Student: The target is a Selenomonas DNA-binding transcriptional regulator with an XRE-family HTH domain.

Target sequence: MVNNIIGNFFMRRLPALRRERELTRKEIAKGVGVTLGKYDKWEAGKVLPKSEDIARLARFYELSVDAFLGLTAEESEAIHQRLLEDAEKLPPQARKLVLEAMQSESHH

Starting nanobody sequence: QLQLVESGGGLVQAGGSMRLSCAASRNVSKGYGGWHRQAPGKQRELVAKIGPDVIGYADSVKGRFTISRDNTKNTVYLQMNSLKVEDTAVYYCAASPRSSPDVYWGQGTQVTVSS

The two are predicted to dock like this:
């Protein structure tokens, strides 16, 4: 278990989104471009998704990052800060893509 | 919020075809959509689902039913071919509006397949 607040969020949020849409874990993993094993670790809270994986999840569900997160303003800000920190380590083109995915849905 | 209105149901003979439509009051393009059904005395079951990168069907309807959508009309369709008496049920549309995590349901439309 990585971070209690952030790990618990993914353990609750990912299965909720999946089950409500009648999706399998395999279908989501394929749509996001990760292995089923990696996706399962996210749902179990064993590994946090990276910033680019968060963007891919939001895009897969056709949600803005804010809607995908579905948190209070405080919870969302903590996750956004983590994503910003991870994104700073990416090459400039990848960083731009992640930051754009983290912004309002009004721009995509 | 989002309103979904199903249409196209009715009475059809076994072996026949029918097309259901689900019109959405707001943009549901690129989101997830689905058709479920509930026969008398049974639980509601998934019939077909459609998303950006996924299309899926219940085993009982594979090869006979096709889900599709027209994003310019905010409409999800279910083409039902080779209908069987066992397909008789109330059919419900489910969909999520763009950029909302919530899934909404229509009121249902009756499909009756006579032998």
């Amino acid at each position: 278990m990585v971070n209690n607040i952030i790990g618990n969020f993914f353990m609750r949020r990912l299965p909720a989104l999946r089950r409500e849409r009648e999706l399998t874990r395999k279908e989501i993993a394929k749509g996001v471009g990760v292995t089923l094993g990696k996706y399962d670790k996210w749902e179990a809270g064993k590994v946090l998704p990276k910033s680019e994986d968060i963007a891919r999840l939001a895009r897969f569900y056709e949600l803005s990052v804010d809607a995908f997160l579905g948190l209070t303003a405080e919870e969302s800000e903590a996750i956004h800060q983590r994503l910003l920190e991870d994104a700073e380590k990416l090459p400039p083109q990848a960083r731009k893509l992640v930051l754009e995915a983290m912004q309002s849905e009004s721009h995509h | 919020q989002l309103q979904l209105v199903e249409s196209g149901g009715g009475l059809v003979q076994a072996g026949g075809s029918m097309r259901l439509s689900c019109a959405a009051s707001r943009n549901v393009s690129k989101g997830y959509g689905g058709w479920h059904r509930q026969a008398p005395g049974k639980q509601r079951e998934l019939v077909a689902k459609i998303g950006p990168d996924v299309i899926g069907y219940a085993d009982s309807v594979k090869g006979r039913f096709t889900i599709s959508r027209d994003n310019t009309k905010n409409t999800v369709y279910l083409q039902m071919n080779s209908l069987k008496v066992e397909d008789t049920a109330v059919y419900y549309c489910a969909a999520s509006p763009r950029s909302s995590p919530d899934v909404y349901w229509g009121q249902g439309t009756q499909v009756t397949v006579s032998s």

Tutor: Nothing here comes from an assay; all structures and effects on binding are a model's predictions.

Student: The first trial is Y32→F in the binder's CDR1, numbering sequentially along each chain. Is it a gain, a loss or neutral for binding?

Tutor: Neutral, by prediction, so the start remains the current lead. Y32 rests against target R21, L23, F60 and Y61 and hydrogen-bonds to the F60 backbone. Phenylalanine keeps the packing without that bond, suggesting that the hydroxyl is dispensable.

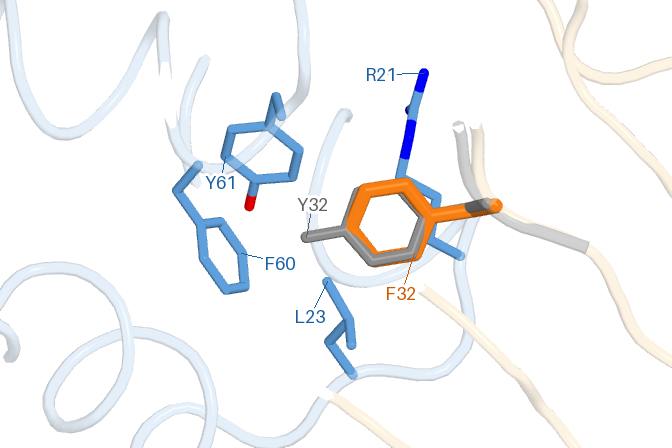
Y32→F, with the old side chain gray, the new one orange and target R21, L23, F60 and Y61 blue. These views use one predicted model apiece and draw its polar contacts as dashes; the description keeps to bonds found in a majority of the models.

Student: Would K30→Q with Y32→R, both in CDR1, bind any differently from the current lead?

Tutor: Yes, more weakly in the prediction, so neither is kept. In the lead, K30 lies against target E62 and Y32 meets a largely hydrophobic patch. Arginine may suit that patch less than an aromatic ring, but the variant has no reliable pose, and either replacement could be responsible.

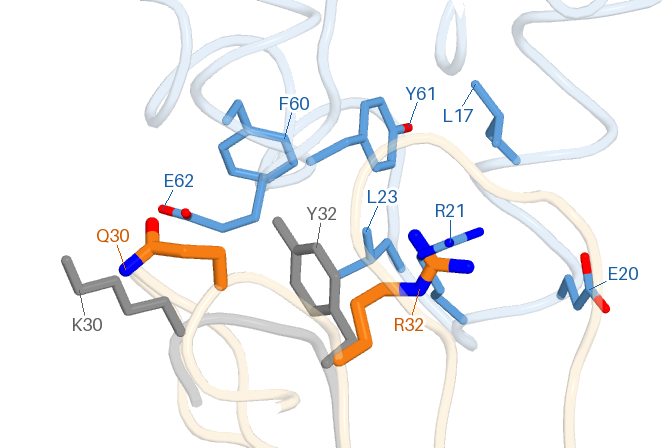
K30→Q and Y32→R overlaid on the earlier pose, near target R21, L23, F60, Y61 and E62.

Student: Before I put K49→R in CDR2 and S99→N in CDR3 on the order sheet, does the pair hurt binding?

Tutor: Yes, predicted binding suffers, and the lead stays. K49 forms a salt bridge with target E27 and hydrogen-bonds to the E22 backbone, while S99 pairs backbone to backbone with target E62. Arginine keeps the charge but may fit differently. With the variant's placement uncertain, that is only a guess.

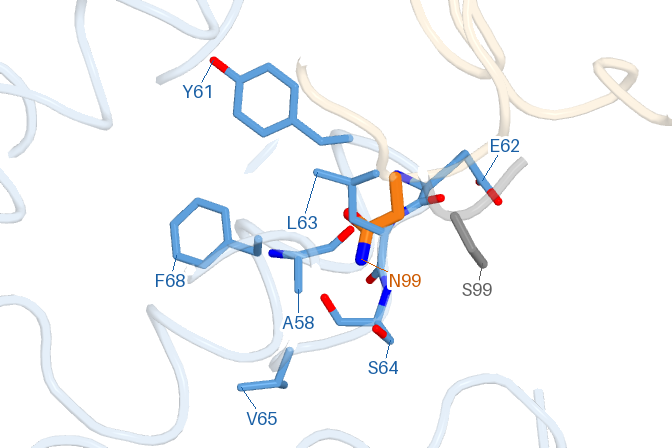
S99→N overlaid on the earlier pose, near target Y61, E62, L63 and S64.

Student: How would you describe the impact of K30→Q together with D53→N in CDR2?

Tutor: Most likely negative, the model says, so both are dropped. K30 leans on target E62, whereas D53 only grazes target G31 and F60. Each replacement removes a charge, but there is no dependable pose to show which matters.

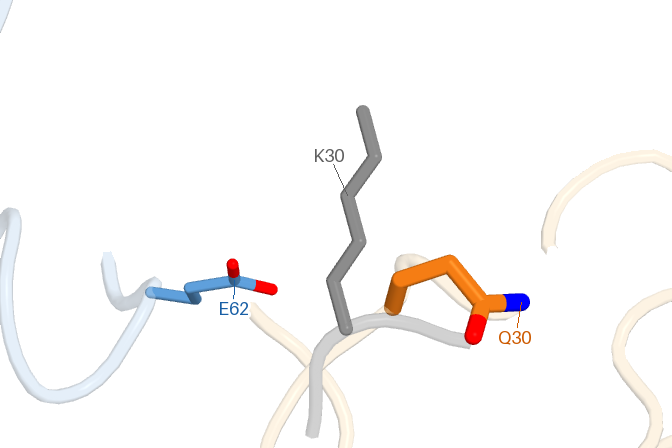
K30→Q beside target E62.

Student: Up, down or flat: binding after Y32→F with D53→S?

Tutor: Flat, as computed, leaving the lead unchanged. F32 again keeps the ring's packing and loses the hydrogen bond. S53 skims target G31 and F60 just as aspartate does, so that charge seems to contribute little.

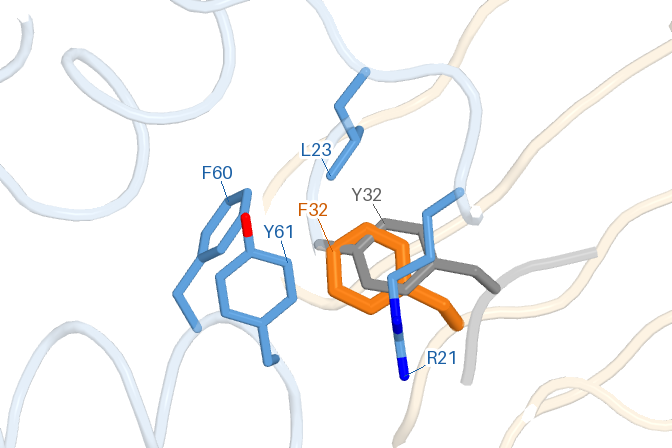
Y32→F among target R21, L23, F60 and Y61.

Student: Would you label P52→S, in CDR2, a gain, a loss or neutral?

Tutor: A predicted gain, and it becomes the current lead. P52 sits against target E62, while serine only brushes R59 and F60. The pose shifts, however: binder K49 now meets target L23, binder S96 hydrogen-bonds to target R21, and binder R98 reaches target L63. Removing proline's rigid ring may let the nanobody settle more favorably.

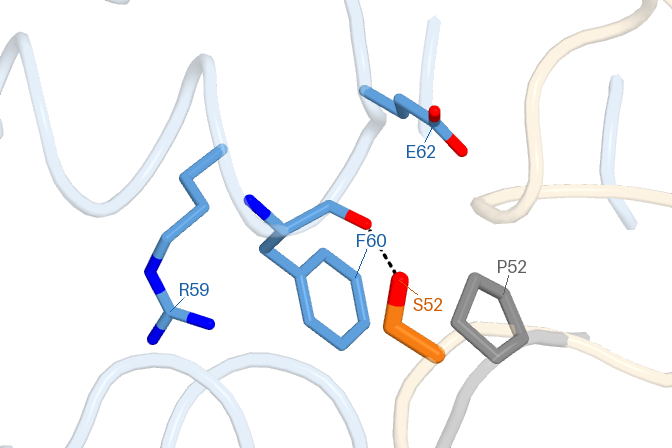
P52→S near target R59, F60 and E62.

Student: Would G51→L, next door, make any difference to binding?

Tutor: Yes, it is predicted to bind far more strongly, and it is carried forward. Glycine makes no lasting target contact, whereas leucine nestles against target F60 and Y61. Binder V54 also trades target L23 for F60. The likely benefit is that a hydrophobic side chain covers aromatic surface that glycine cannot reach.

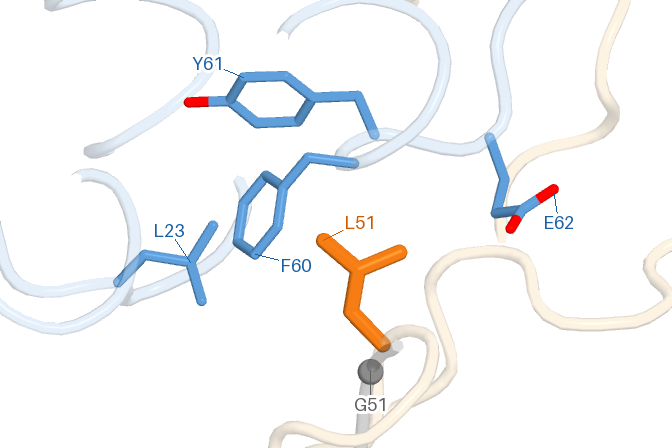
G51→L beside target L23, F60, Y61 and E62.

Student: Before I order V103→E, in CDR3, does it hurt binding?

Tutor: Yes, modelled binding suffers badly, so valine stays. V103 lies against target E20 and R21, and its backbone hydrogen-bonds to E20. The variant cannot be placed with confidence. Plausibly, glutamate is costly to bury here and is repelled by E20, despite the nearby arginine.

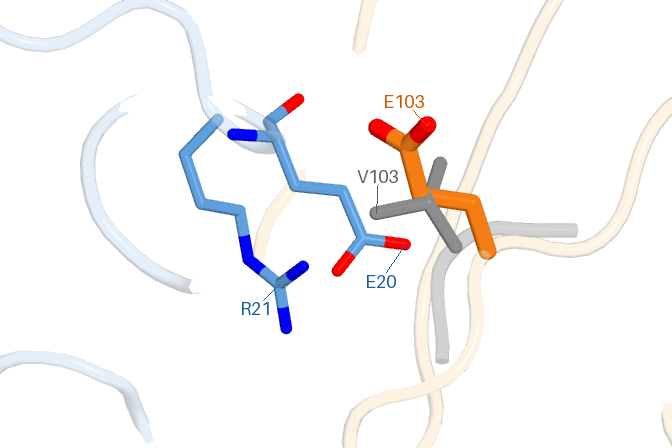
V103→E beside target E20 and R21.

Student: What is the impact of S29→N in CDR1 with P97→T in CDR3?

Tutor: Most likely positive, going by the prediction, and both enter the current lead. S29 has a marginal contact with target E62, and N29 has no stable one. Position 97 skims target E62 and L63 before and after, while binder S96 loses its hydrogen bond to target R21. These contacts don't explain the gain, and neither replacement can take sole credit.

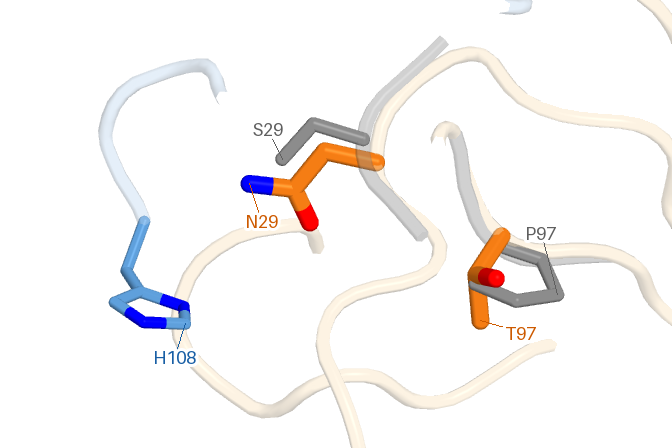
S29→N and P97→T, with target H108.

Student: Is binding up, down or flat after R98→P in CDR3?

Tutor: Down, by prediction, so R98 stays. Arginine stretches along target L63, S64, E105 and S106 and hydrogen-bonds to the backbones of E100 and Q103. Proline is left with only backbone bonding to S64. Binder S52 also loses a hydrogen bond that it makes in the current lead to the target F60 backbone. The cost may come from proline constraining the loop rather than from the missing arginine.

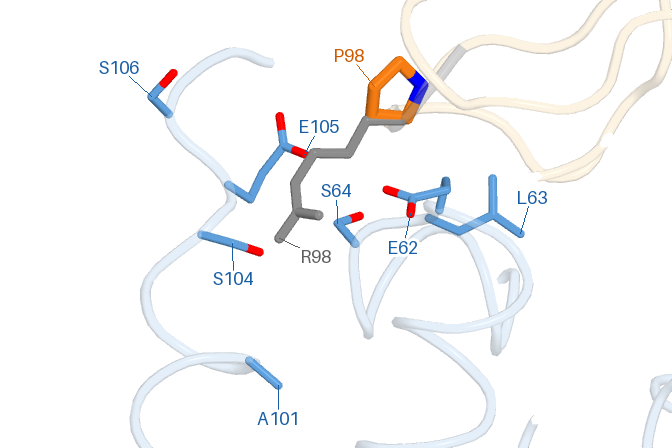
R98→P near target L63, S64, E105 and S106.

Student: Gain, loss or neutral for T97→L in the same loop?

Tutor: Neutral in the model, and the lead keeps threonine. Both residues hardly reach target E62 and L63, so the extra hydrophobic bulk probably has nothing to cover.

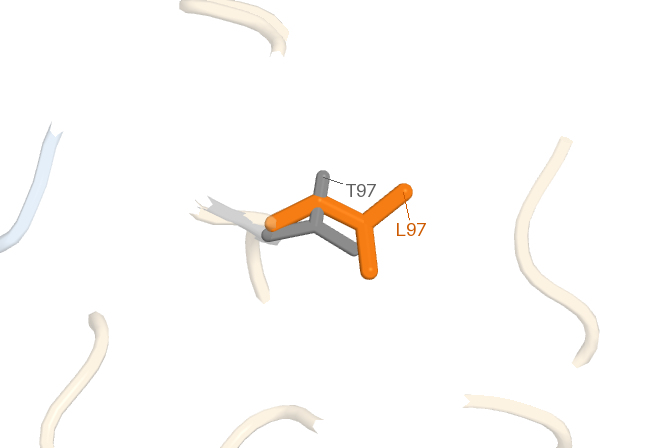
T97→L, with no target residue close enough to draw.

Student: Would K30→L with R98→G bind any differently from the current lead?

Tutor: No, predicted binding is essentially the same, and the lead stands. L30 has only a faint version of lysine's contact with target E62. G98 loses arginine's side-chain contacts but keeps the backbone pairing with target S64. Meanwhile, binder L51 and S52 gain contacts with target E62, and S52 settles against F60. Either the long side chains add little, or these adjustments compensate.

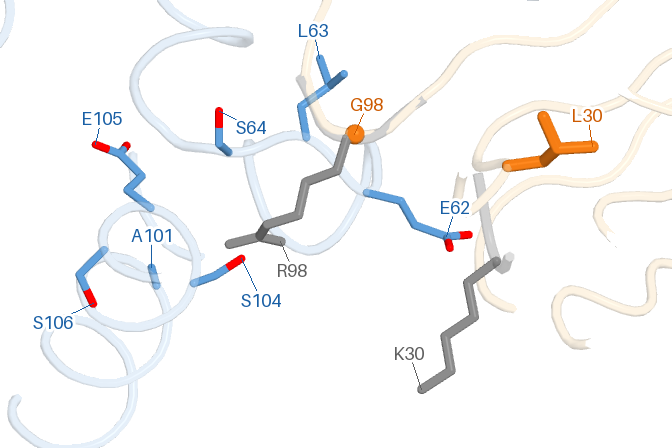
K30→L and R98→G, with target E62, L63, S64, E105 and S106.

Student: Before K49→V with R98→T goes on the order sheet, does it harm binding?

Tutor: Yes, expected binding falls sharply, and neither is adopted. Valine cannot reproduce K49's salt bridge to target E27 or its hydrogen bond to the E22 backbone, and threonine lacks R98's reach toward the target's C-terminal stretch. Losing lysine beside those acidic residues is a plausible cause, but no trustworthy pose emerges and the two effects aren't separated.

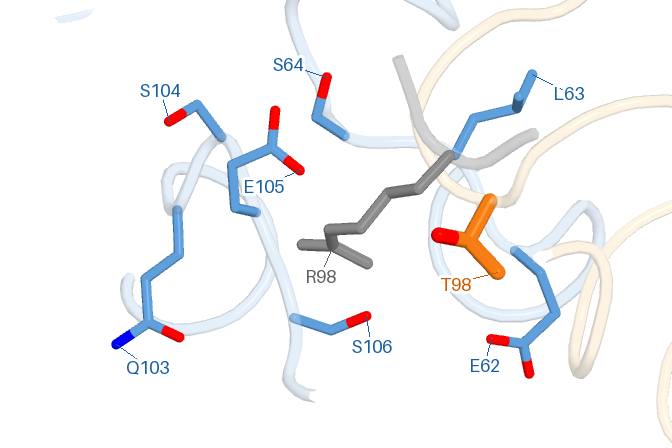
R98→T overlaid on the earlier pose, near target L63, S64, Q103, E105 and S106.

Student: How would you describe the effect of G31→E in the binder's CDR1?

Tutor: Most likely negative, as modelled, so glycine stays. Both residues scarcely meet target E62, and the changes lie elsewhere. Binder L51 gains contact with target E62, and binder R98 gains a salt bridge to E62 and a bond to S64 while leaving L63. Binder S52 and V54 lose their hold on target F60. A side chain here may disturb how the neighboring loops sit.

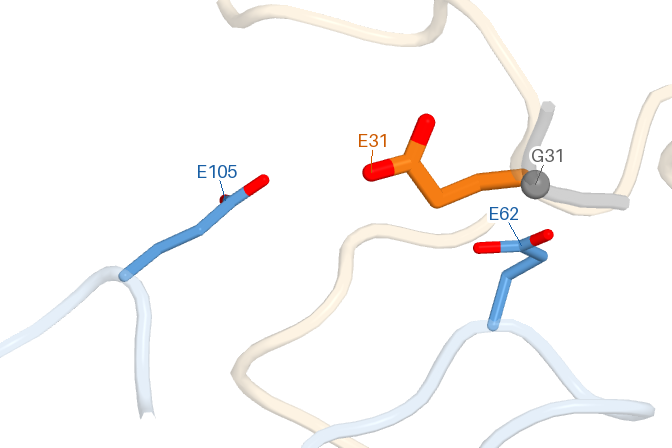
G31→E near target E62 and E105.

Student: Up, down or flat with R98→T and P101→F, both in CDR3?

Tutor: Far down in the prediction, so the lead is unchanged. T98 keeps the backbone pairing with target S64 and touches E62, but gives up arginine's other contacts. F101 retains proline's backbone bond to target R21, yet lies against R13, A16 and L17 instead of A67. Binder S52 again loses its bond to target F60. The bulky ring may displace the loop, though either replacement could contribute.

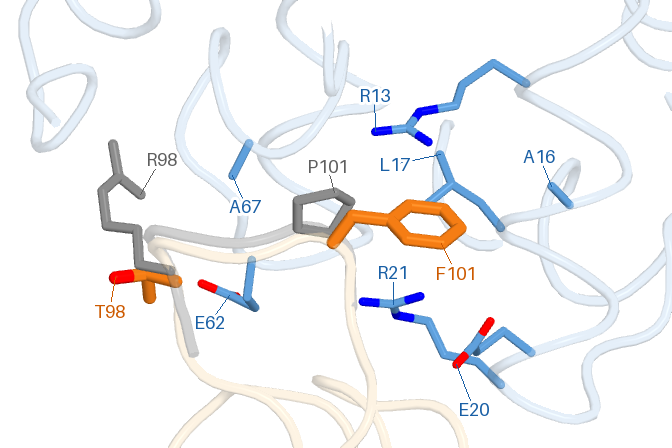
R98→T and P101→F, with target R13, A16, L17, R21, E62 and A67.

Student: How would you label binder G31→R: gain, loss or neutral?

Tutor: A computed loss, and it is set aside. Where glycine only grazes target E62, arginine rests on it and hydrogen-bonds to S106, and binder L51 also gains contact with E62. Those additions don't explain the decline. Since both charges fare worse here, glycine's small size or backbone freedom may be what counts.

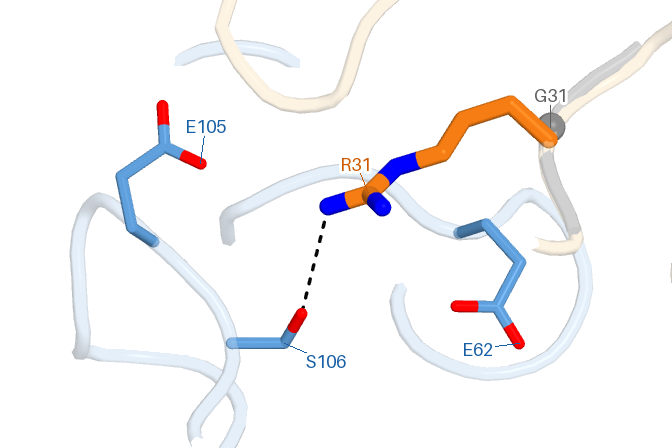
G31→R near target E62, E105 and S106.

Student: Would K49→I with L51→V, in CDR2, change how the nanobody binds?

Tutor: Yes, it is expected to bind far more weakly, and both are dropped. Isoleucine cannot make lysine's polar links to target E22 and E27, and valine may be too short to match leucine against F60 and Y61. Without a reliable pose, both explanations are inferences, and their shares are unknown.

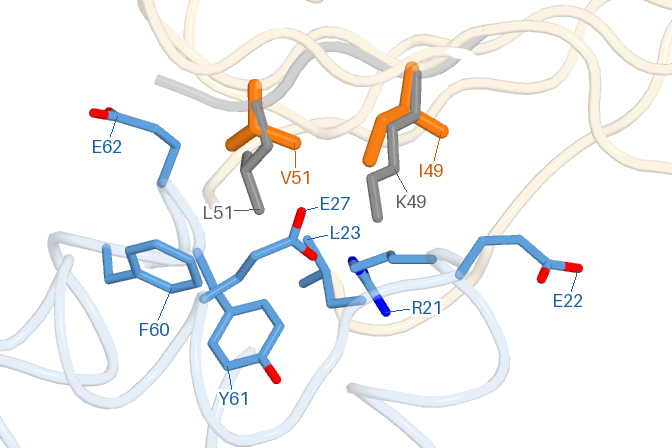
K49→I and L51→V overlaid on the earlier pose, near target E22, L23, E27, F60 and Y61.

Student: Which design is best overall?

Tutor: The one carrying S29→N, G51→L, P52→S and P97→T. Its predicted binding is far better than the start's, with moderate confidence in the modelled interface.

Its sequence is: QLQLVESGGGLVQAGGSMRLSCAASRNVNKGYGGWHRQAPGKQRELVAKILSDVIGYADSVKGRFTISRDNTKNTVYLQMNSLKVEDTAVYYCAASTRSSPDVYWGQGTQVTVSS

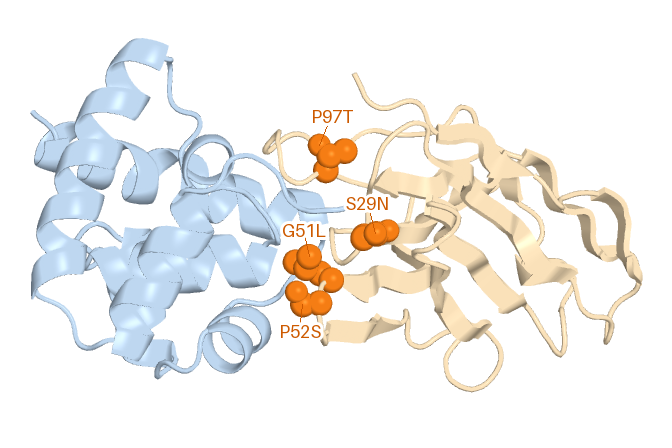
The whole final complex, with the target pale blue, the binder pale orange and side chains that differ from the start as orange spheres.

Student: What does this target want from a binder?

Tutor: The predictions favor hydrophobic cover for target F60 and Y61, supplied by binder L51, with V54 also against F60 and a small, polar S52 bonding to its backbone. They favor keeping the positive K49 beside target E22 and E27, although it is only ever replaced in pairs. Around target R21, they favor an aromatic ring at binder position 32, either tyrosine or phenylalanine, the compact, nonpolar V103 and probably P101. At binder position 98, backbone pairing with target S64 recurs, while arginine's side chain appears replaceable in at least one setting.

The predictions argue against glutamate at binder position 103, proline at 52 or 98, and a large charged residue in place of binder G31. They also caution that added contacts alone need not mean stronger binding.